Mutations in a nanobody against an archaeal TrmB protein

The target was the transcription regulator TrmB N-terminal domain-containing protein, from Archaea.

Target sequence: MANPFSKNLCSPNQIEGIDLNQLVSGVLTLNELETSILFLLFDENLSALELSKLTRKHRSTIQKALSTLMGKGLIIRRKKGLKRGYHYTYASIPKGKVKEIMIRYIDEQTKCLVERIGEEL

Starting nanobody, numbered sequentially along the chain: QVQLQESGGGLVQPGGSLRLSCAASGRISSNYYTSWFRQAPGKEREFVAVASGSGSYTFYADSVQGRFTVSRDDAKNTVYLQMNSLKPEDTAVYYCAILLLKSKDDDDLYWGQGTQVTVSA

Computed backbone of the complex, before any changes:
């Protein structure tokens, strides 16, 4: 469960070892399931049932992960109509917006580190 | 309508490598997602890896991250799981699954029969 950014200060050697999934999960503070869902939604809109099938997680676990991703502004919900009802599919926001959010999170973390350095040295 | 057959399992020493294949027969759309699962004796089937529809985004269970790689060859309708640095804990029956997008049928998730991987000194 270690977040590669939580304990280690950013350095070239540590950054070289971080794959994209670890980078996204660390910066956005997402668990494994949330990160996988976000990336699966980059290619296609998917329903909670489809995500449940792909991961073998209960629908309720998937719904909780989707709620977290929506709360962080990373995905949107779309209603798909049927003759007698509807269901939801989910889509990621554009990748460029995900990038902007990640950069904002990094900037916030950097401010905290800079403030500590200024106070303690 | 889709039948999946895993192959490439076997007995290997710790630290060794195996490449599993999951060959699909029947009609496959261009839009499909793939997952790998495994089941050790007396345990529930657990997630190993999932790949997005394009294959560009893959996600691995923490226990296999950095050692296993998913790939696919659409010309052969075959999905691969490359397993390196194998450990006794990797001993299990490995299953591939394919989720078809745009399927009109109720059954859009297909499972293979499984292939045994045994890692022992």

All structures and effects on binding described here were computed, not measured.

The first mutant, K104Y, was predicted to improve binding to the target. Position 104 lay in the binder's CDR3, and neither the lysine nor the tyrosine made a consistent contact there. Elsewhere, binder N31 settled against target E44, F47 replaced F37 against target T55, and binder R45 moved away from the like-charged target R56. No direct contact explained the gain. K104Y was carried forward as the running best.

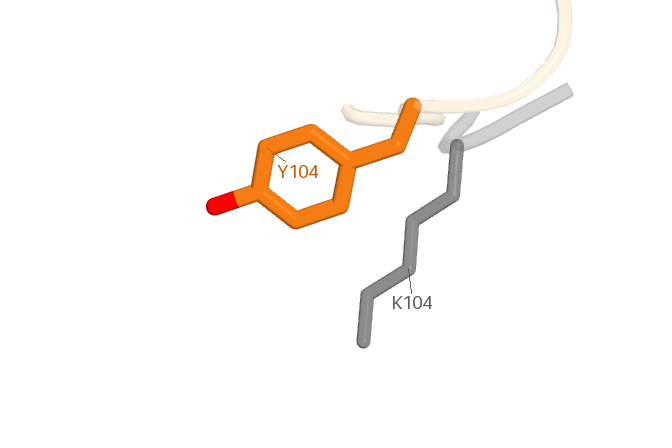
K104Y, with the old binder laid onto the new pose, the old side chain in gray and the new in orange; target residues, blue in the close-ups, were too distant to be drawn here. Each close-up shows one of several predicted models, with close polar atoms joined by dashes; only those that persist from model to model count as bonds in the text.

N31D/S52D greatly weakened predicted affinity. In the running best, N31 in CDR1 hydrogen-bonded to target E44, and S52 in CDR2 to target D43. The mutant could not be placed reliably on the target. Each mutation put a carboxylate where a hydrogen-bond donor had faced an acidic residue, so repulsion was a likely cause, though the effects of the two could not be separated.

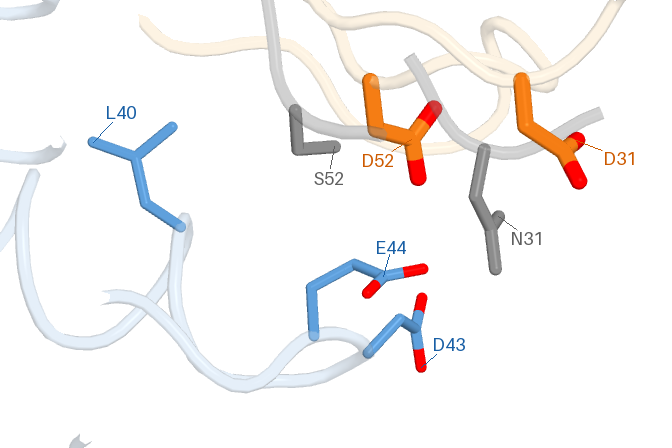
N31D/S52D, with target L40, D43 and E44.

The G53N mutant's modelled grip on the target was looser than that of the running best. The asparagine in CDR2 kept the glycine's backbone hydrogen bond to target D43 and added packing against D43 and E44. However, binder N31 lost its hold on target E44, and binder F59 traded target L40 for T35. The new side chain may have displaced a more useful neighbour from E44, and it was not kept.

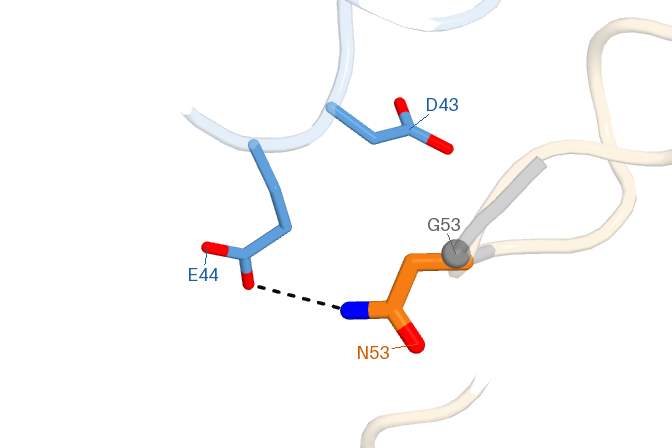
G53N, with target D43 and E44.

Checked in silico, V50D looked like a major downgrade. V50 in CDR2 had rested against target L40 and L54, and with aspartate there no dependable binding arrangement emerged. Burying a charge against leucines strips away its water without supplying a polar partner, which probably accounted for the loss.

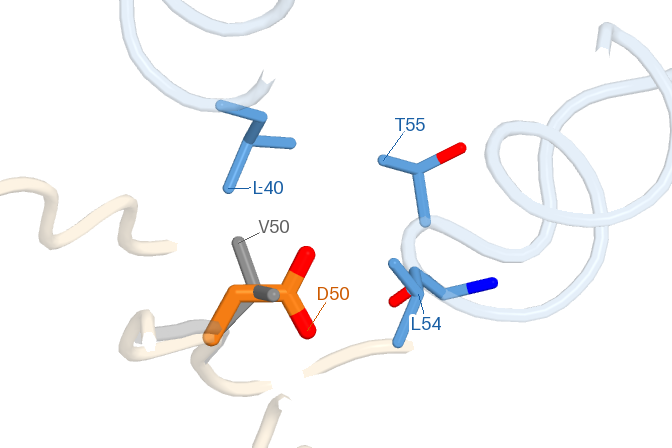
V50D laid onto the earlier design's pose, with target L40, L54 and T55.

The predicted binding outlook for S52W was strongly negative. The binder's small serine had hydrogen-bonded to target D43, whereas the tryptophan mutant had no well-defined position on the target. The large indole removed the hydroxyl and probably could not fit where CDR2 approached the target so closely.

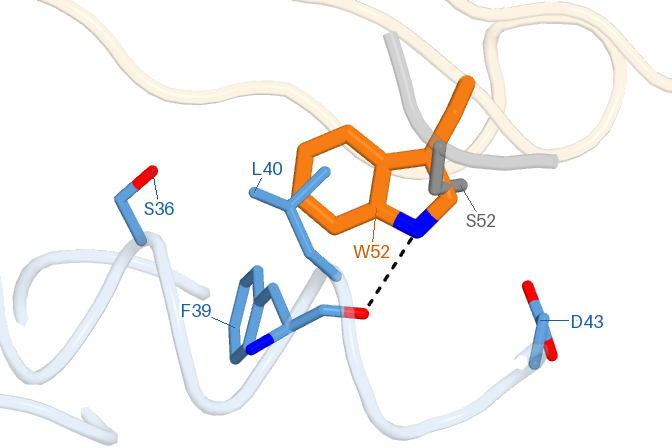
S52W, with target S36, F39, L40 and D43.

Introducing D107Y was predicted to lower binding sharply. D107 in CDR3 had lain against target E50, a pairing of like charges, so removing the acid might have seemed helpful. Yet the mutant gave no trustworthy complex. The aromatic ring may have been too bulky for this part of the loop, although there were no new contacts from which to confirm that.

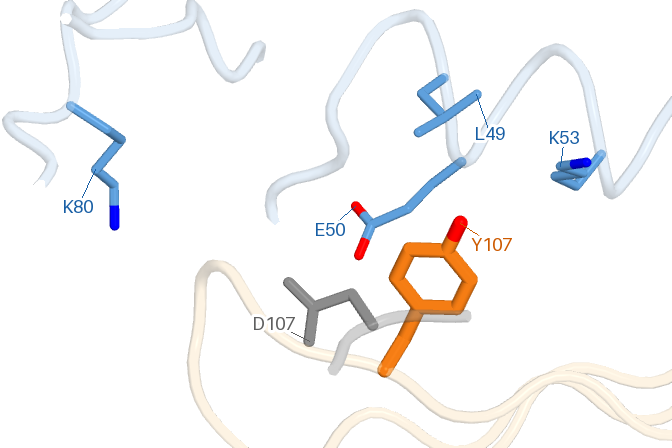
D107Y, with target L49, E50, K53 and K80.

With F59I, binding was expected to be badly compromised. F59 in CDR2 had spread across target N21, S36, F39 and L40. Isoleucine kept S36, F39 and L40 but no longer reached N21. Binder F47 also left target T55, and binder V50 left target L54, while a hydrogen bond from binder Q65 to target D19 was among the gains. Being hydrophobic was apparently not enough here, and the broad, flat ring may have helped seat the surrounding residues. The running best still carried only K104Y.

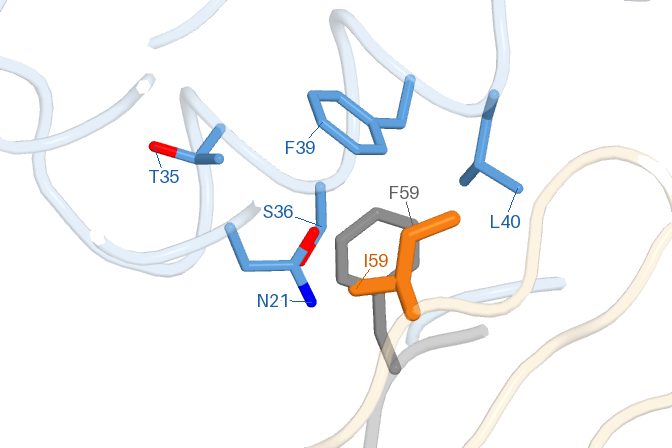
F59I, with target N21, T35, S36, F39 and L40.

N31R improved predicted affinity for the target. The asparagine in CDR1 had touched and hydrogen-bonded to target E44. Arginine formed a salt bridge with E44 and also reached the backbone of target D43 with a hydrogen bond. A long, positively charged donor seemed well matched to this acidic patch. N31R joined K104Y in the running best.

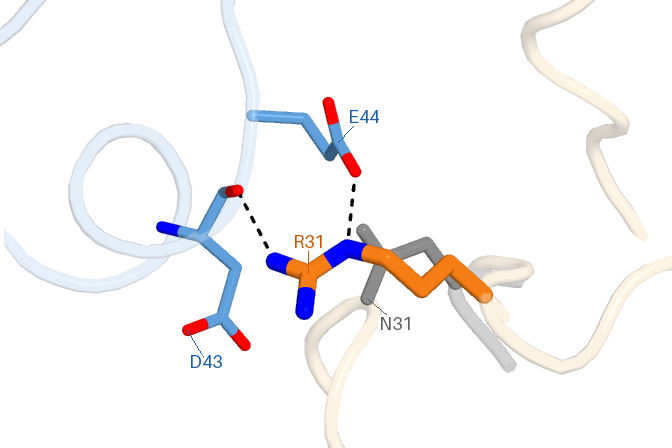
N31R, with target D43 and E44.

The computed grip of R31H/S35H/G53H was far looser than before. Binder R31 had supplied the salt bridge to target E44, S35 in CDR1 had hydrogen-bonded to the backbone of target L54, and the backbone of binder G53 had bonded to target D43. No reliable complex was found for the mutant. Histidine is shorter than arginine and mostly neutral, but much larger than serine or glycine, so lost charge and crowding were both plausible. No single mutation could be blamed, and none was kept.

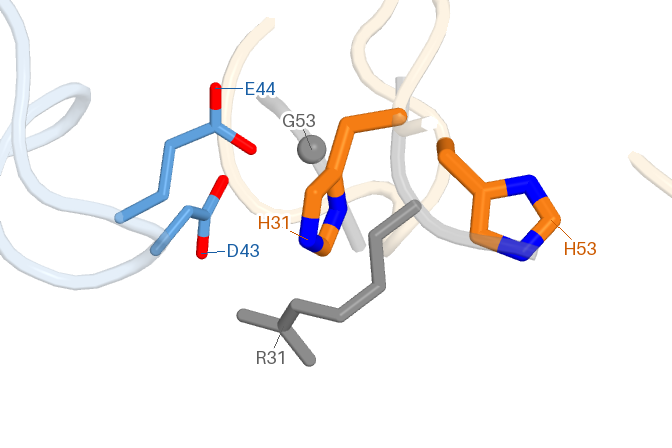
R31H and G53H, with target D43 and E44.

In the calculations, Y33F/Y57F came out as a large downgrade. Y33 in CDR1 had hydrogen-bonded to the backbone of target L40 and E44, and Y57 in CDR2 to target K95. The phenylalanines lost those bonds, although F33 still lay against target L40, E44, L46 and L54, and F57 against target F42, D43 and K95. The binder also shifted, breaking the bond from its S35 to target L54. The hydroxyls probably helped fix its position, but which mattered more remained unresolved.

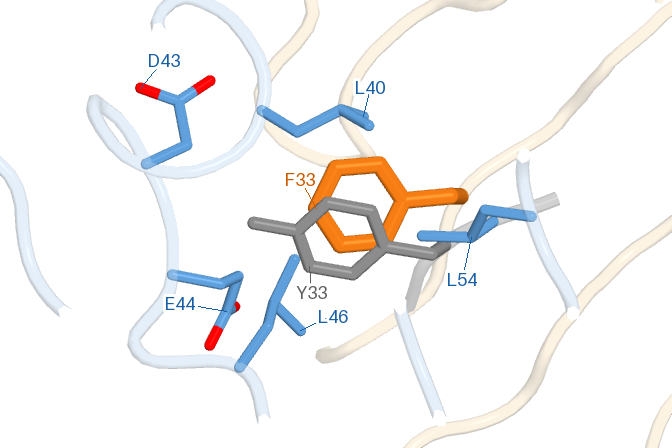
Y33F, with target L40, D43, E44, L46 and L54.

For S52N, the modelled outlook was strongly negative. The binder's asparagine still hydrogen-bonded to target D43 but lost the serine's close packing against it. Binder Y33 also lost its bond to the backbone of target E44, and the framework contacts around target T55 and R56 were rearranged. Even a modestly larger polar side chain seemed to disturb the fit, so keeping the bond to D43 was not sufficient.

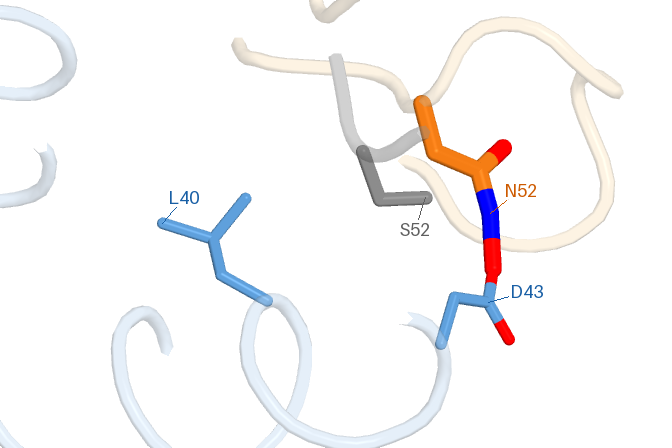
S52N, with target L40 and D43.

Introducing L101Q was predicted to leave binding about the same. Both leucine and glutamine at this CDR3 position leaned on target E44, with no other contact changes. That suggested a tolerant site that did not require a hydrophobic side chain. The running best kept its leucine.

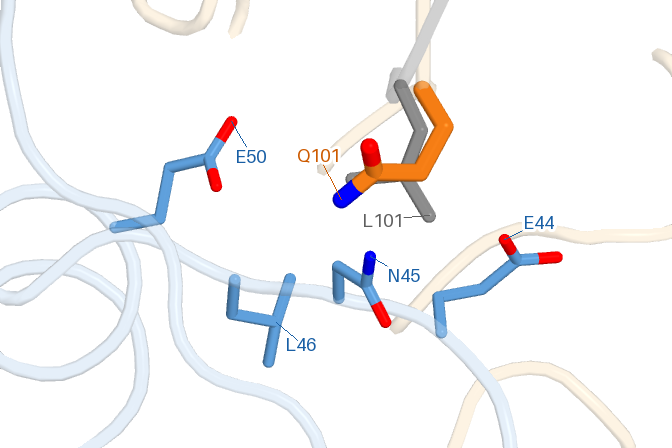
L101Q, with target E44, N45, L46 and E50.

With R31N/A51I/S52H, binding was predicted to be severely compromised. Returning binder position 31 to asparagine gave up the salt bridge to target E44. In CDR2, A51 had only grazed target L40, and isoleucine made no lasting contact. Binder H52 lay against target D43 and E44 but hydrogen-bonded to E44 instead of D43, while binder Y33 and S35 lost their bonds to the target backbone at E44 and L54. The earlier single mutants made positions 31 and 52 likely contributors, and the effect of A51I remained unknown.

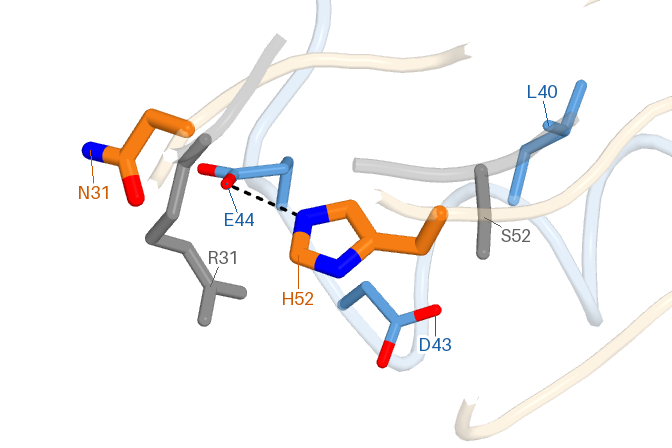
R31N and S52H, with target L40, D43 and E44.

Y57R greatly weakened computed affinity. The binder's tyrosine had covered target F39, F42 and D43 and hydrogen-bonded to target K95, and the arginine mutant found no convincing placement. Although arginine might have paired with D43, it removed an aromatic ring from beside the phenylalanines and put a positive charge near K95. Either change could have contributed.

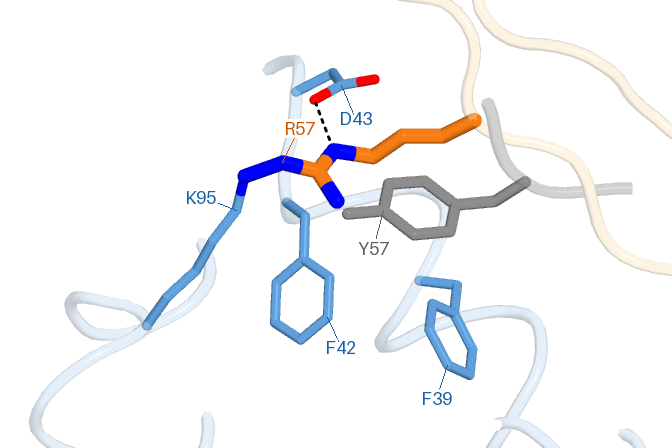
Y57R, with target F39, F42, D43 and K95.

The D105E/D107G mutant's predicted grip was tighter than before. In CDR3, D105 had made no consistent contact, and D107 had by then only brushed target K53. The longer E105 formed a salt bridge with target K83 and a backbone hydrogen bond to target K80. The backbone of G107 bonded to target E50 and K53, and binder L101 gained contact with target L46. Glycine may have let the loop lie closer, which would also fit the poor result with tyrosine at 107, but neither mutation was tested alone. Both entered the running best.

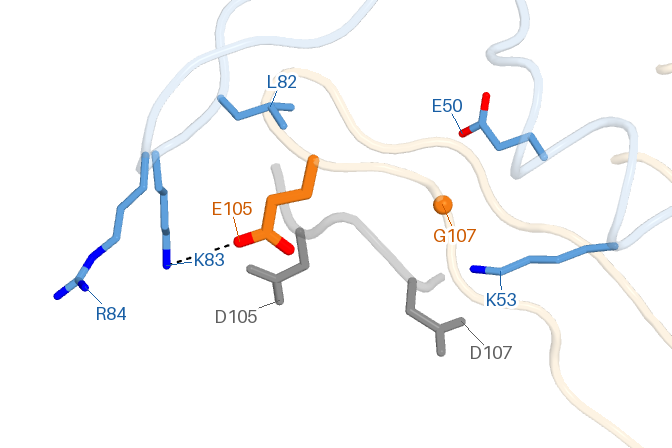
D105E/D107G, with target E50, K53, L82, K83 and R84.

Checked in silico, G53P/L101P/S103E looked like an upgrade. Binder P53 packed against target D43 in place of the glycine's backbone hydrogen bond, and P101 kept the leucine's contacts with target E44 and L46. In CDR3, S103 had scarcely reached target K80, whereas E103 lay against it and formed a salt bridge. Nearby, binder K102 and E105 gave up their backbone bonds to K80, with K102 bonding to target E50 instead. The new charge pair and stiffening by the prolines were both possible reasons for the gain. All three mutations were carried forward.

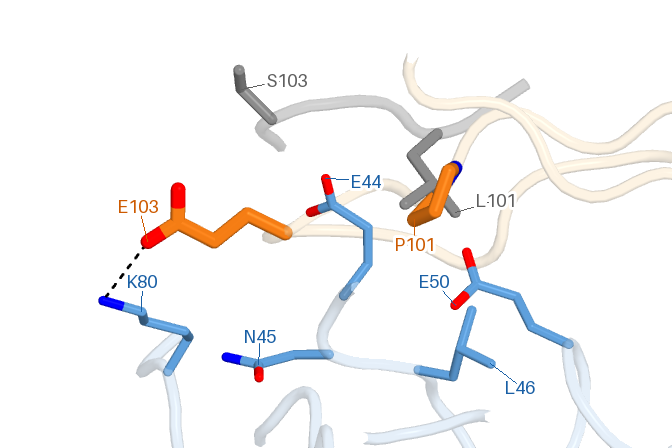
L101P and S103E, with target E44, N45, L46, E50 and K80.

The computed outlook for V50A/S52T/Y104F was strongly negative. Binder A50 lost the valine's contacts with target L40 and L54. T52 kept the hydrogen bond to target D43 and also touched L40. Binder Y104, which by this stage rested on target K80 and L82, became a phenylalanine that only skimmed K80 and G81. A gap beside the leucines, crowding at 52 and looser CDR3 packing were all possible causes, and the running best was unchanged.

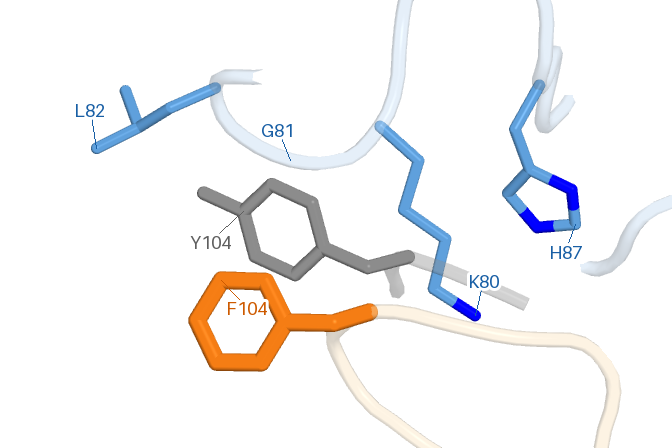
Y104F, with target K80, G81, L82 and H87.

The best design overall was N31R/G53P/L101P/S103E/Y104/D105E/D107G, where Y104 came from the first mutation, K104Y. It was predicted to bind far better than the starting nanobody, with a confidently modelled interface.

Final sequence: QVQLQESGGGLVQPGGSLRLSCAASGRISSRYYTSWFRQAPGKEREFVAVASPSGSYTFYADSVQGRFTVSRDDAKNTVYLQMNSLKPEDTAVYYCAILLPKEYEDGDLYWGQGTQVTVSA

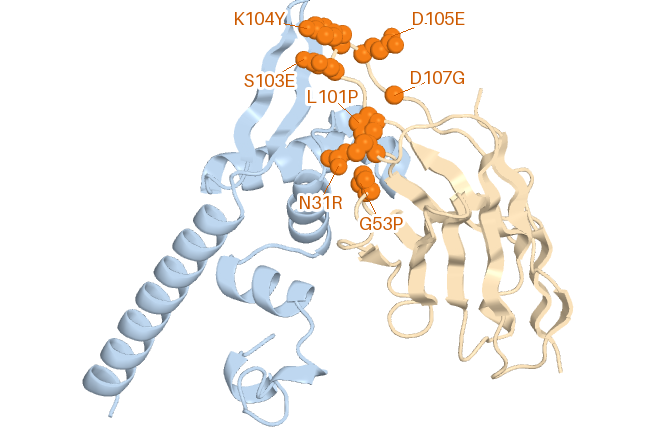
The whole final complex, with the target in pale blue, the binder in pale orange and the side chains that differed from the start as orange spheres.

Taken together, the predictions favored a binder that covered the target's hydrophobic surface with aromatic and aliphatic side chains: Y33 against target L40, L46 and L54, V50 against target L40 and L54, Y57 against target F39 and F42, and F59 against target S36, F39 and L40. At the target's acidic D43 and E44, they favored arginine at binder position 31 and a small serine at 52. Every mutant that replaced that serine fared far worse, although only tryptophan and asparagine were tested alone.

CDR3 offered more room for change. The predictions favored tyrosine at 104 and combinations that placed glutamates at 103 and 105, near the target's basic stretch around K80, and glycine at 107, beside target E50 and K53. Binder position 101 tolerated glutamine, and prolines at 53 and 101 were accepted as part of a combination. The changes to avoid for predicted binding were an acid at 50, a larger side chain at 52, asparagine at 53, arginine at 57, isoleucine at 59, tyrosine at 107, paired acids facing target D43 and E44, and the joint removal of the hydroxyls from binder Y33 and Y57.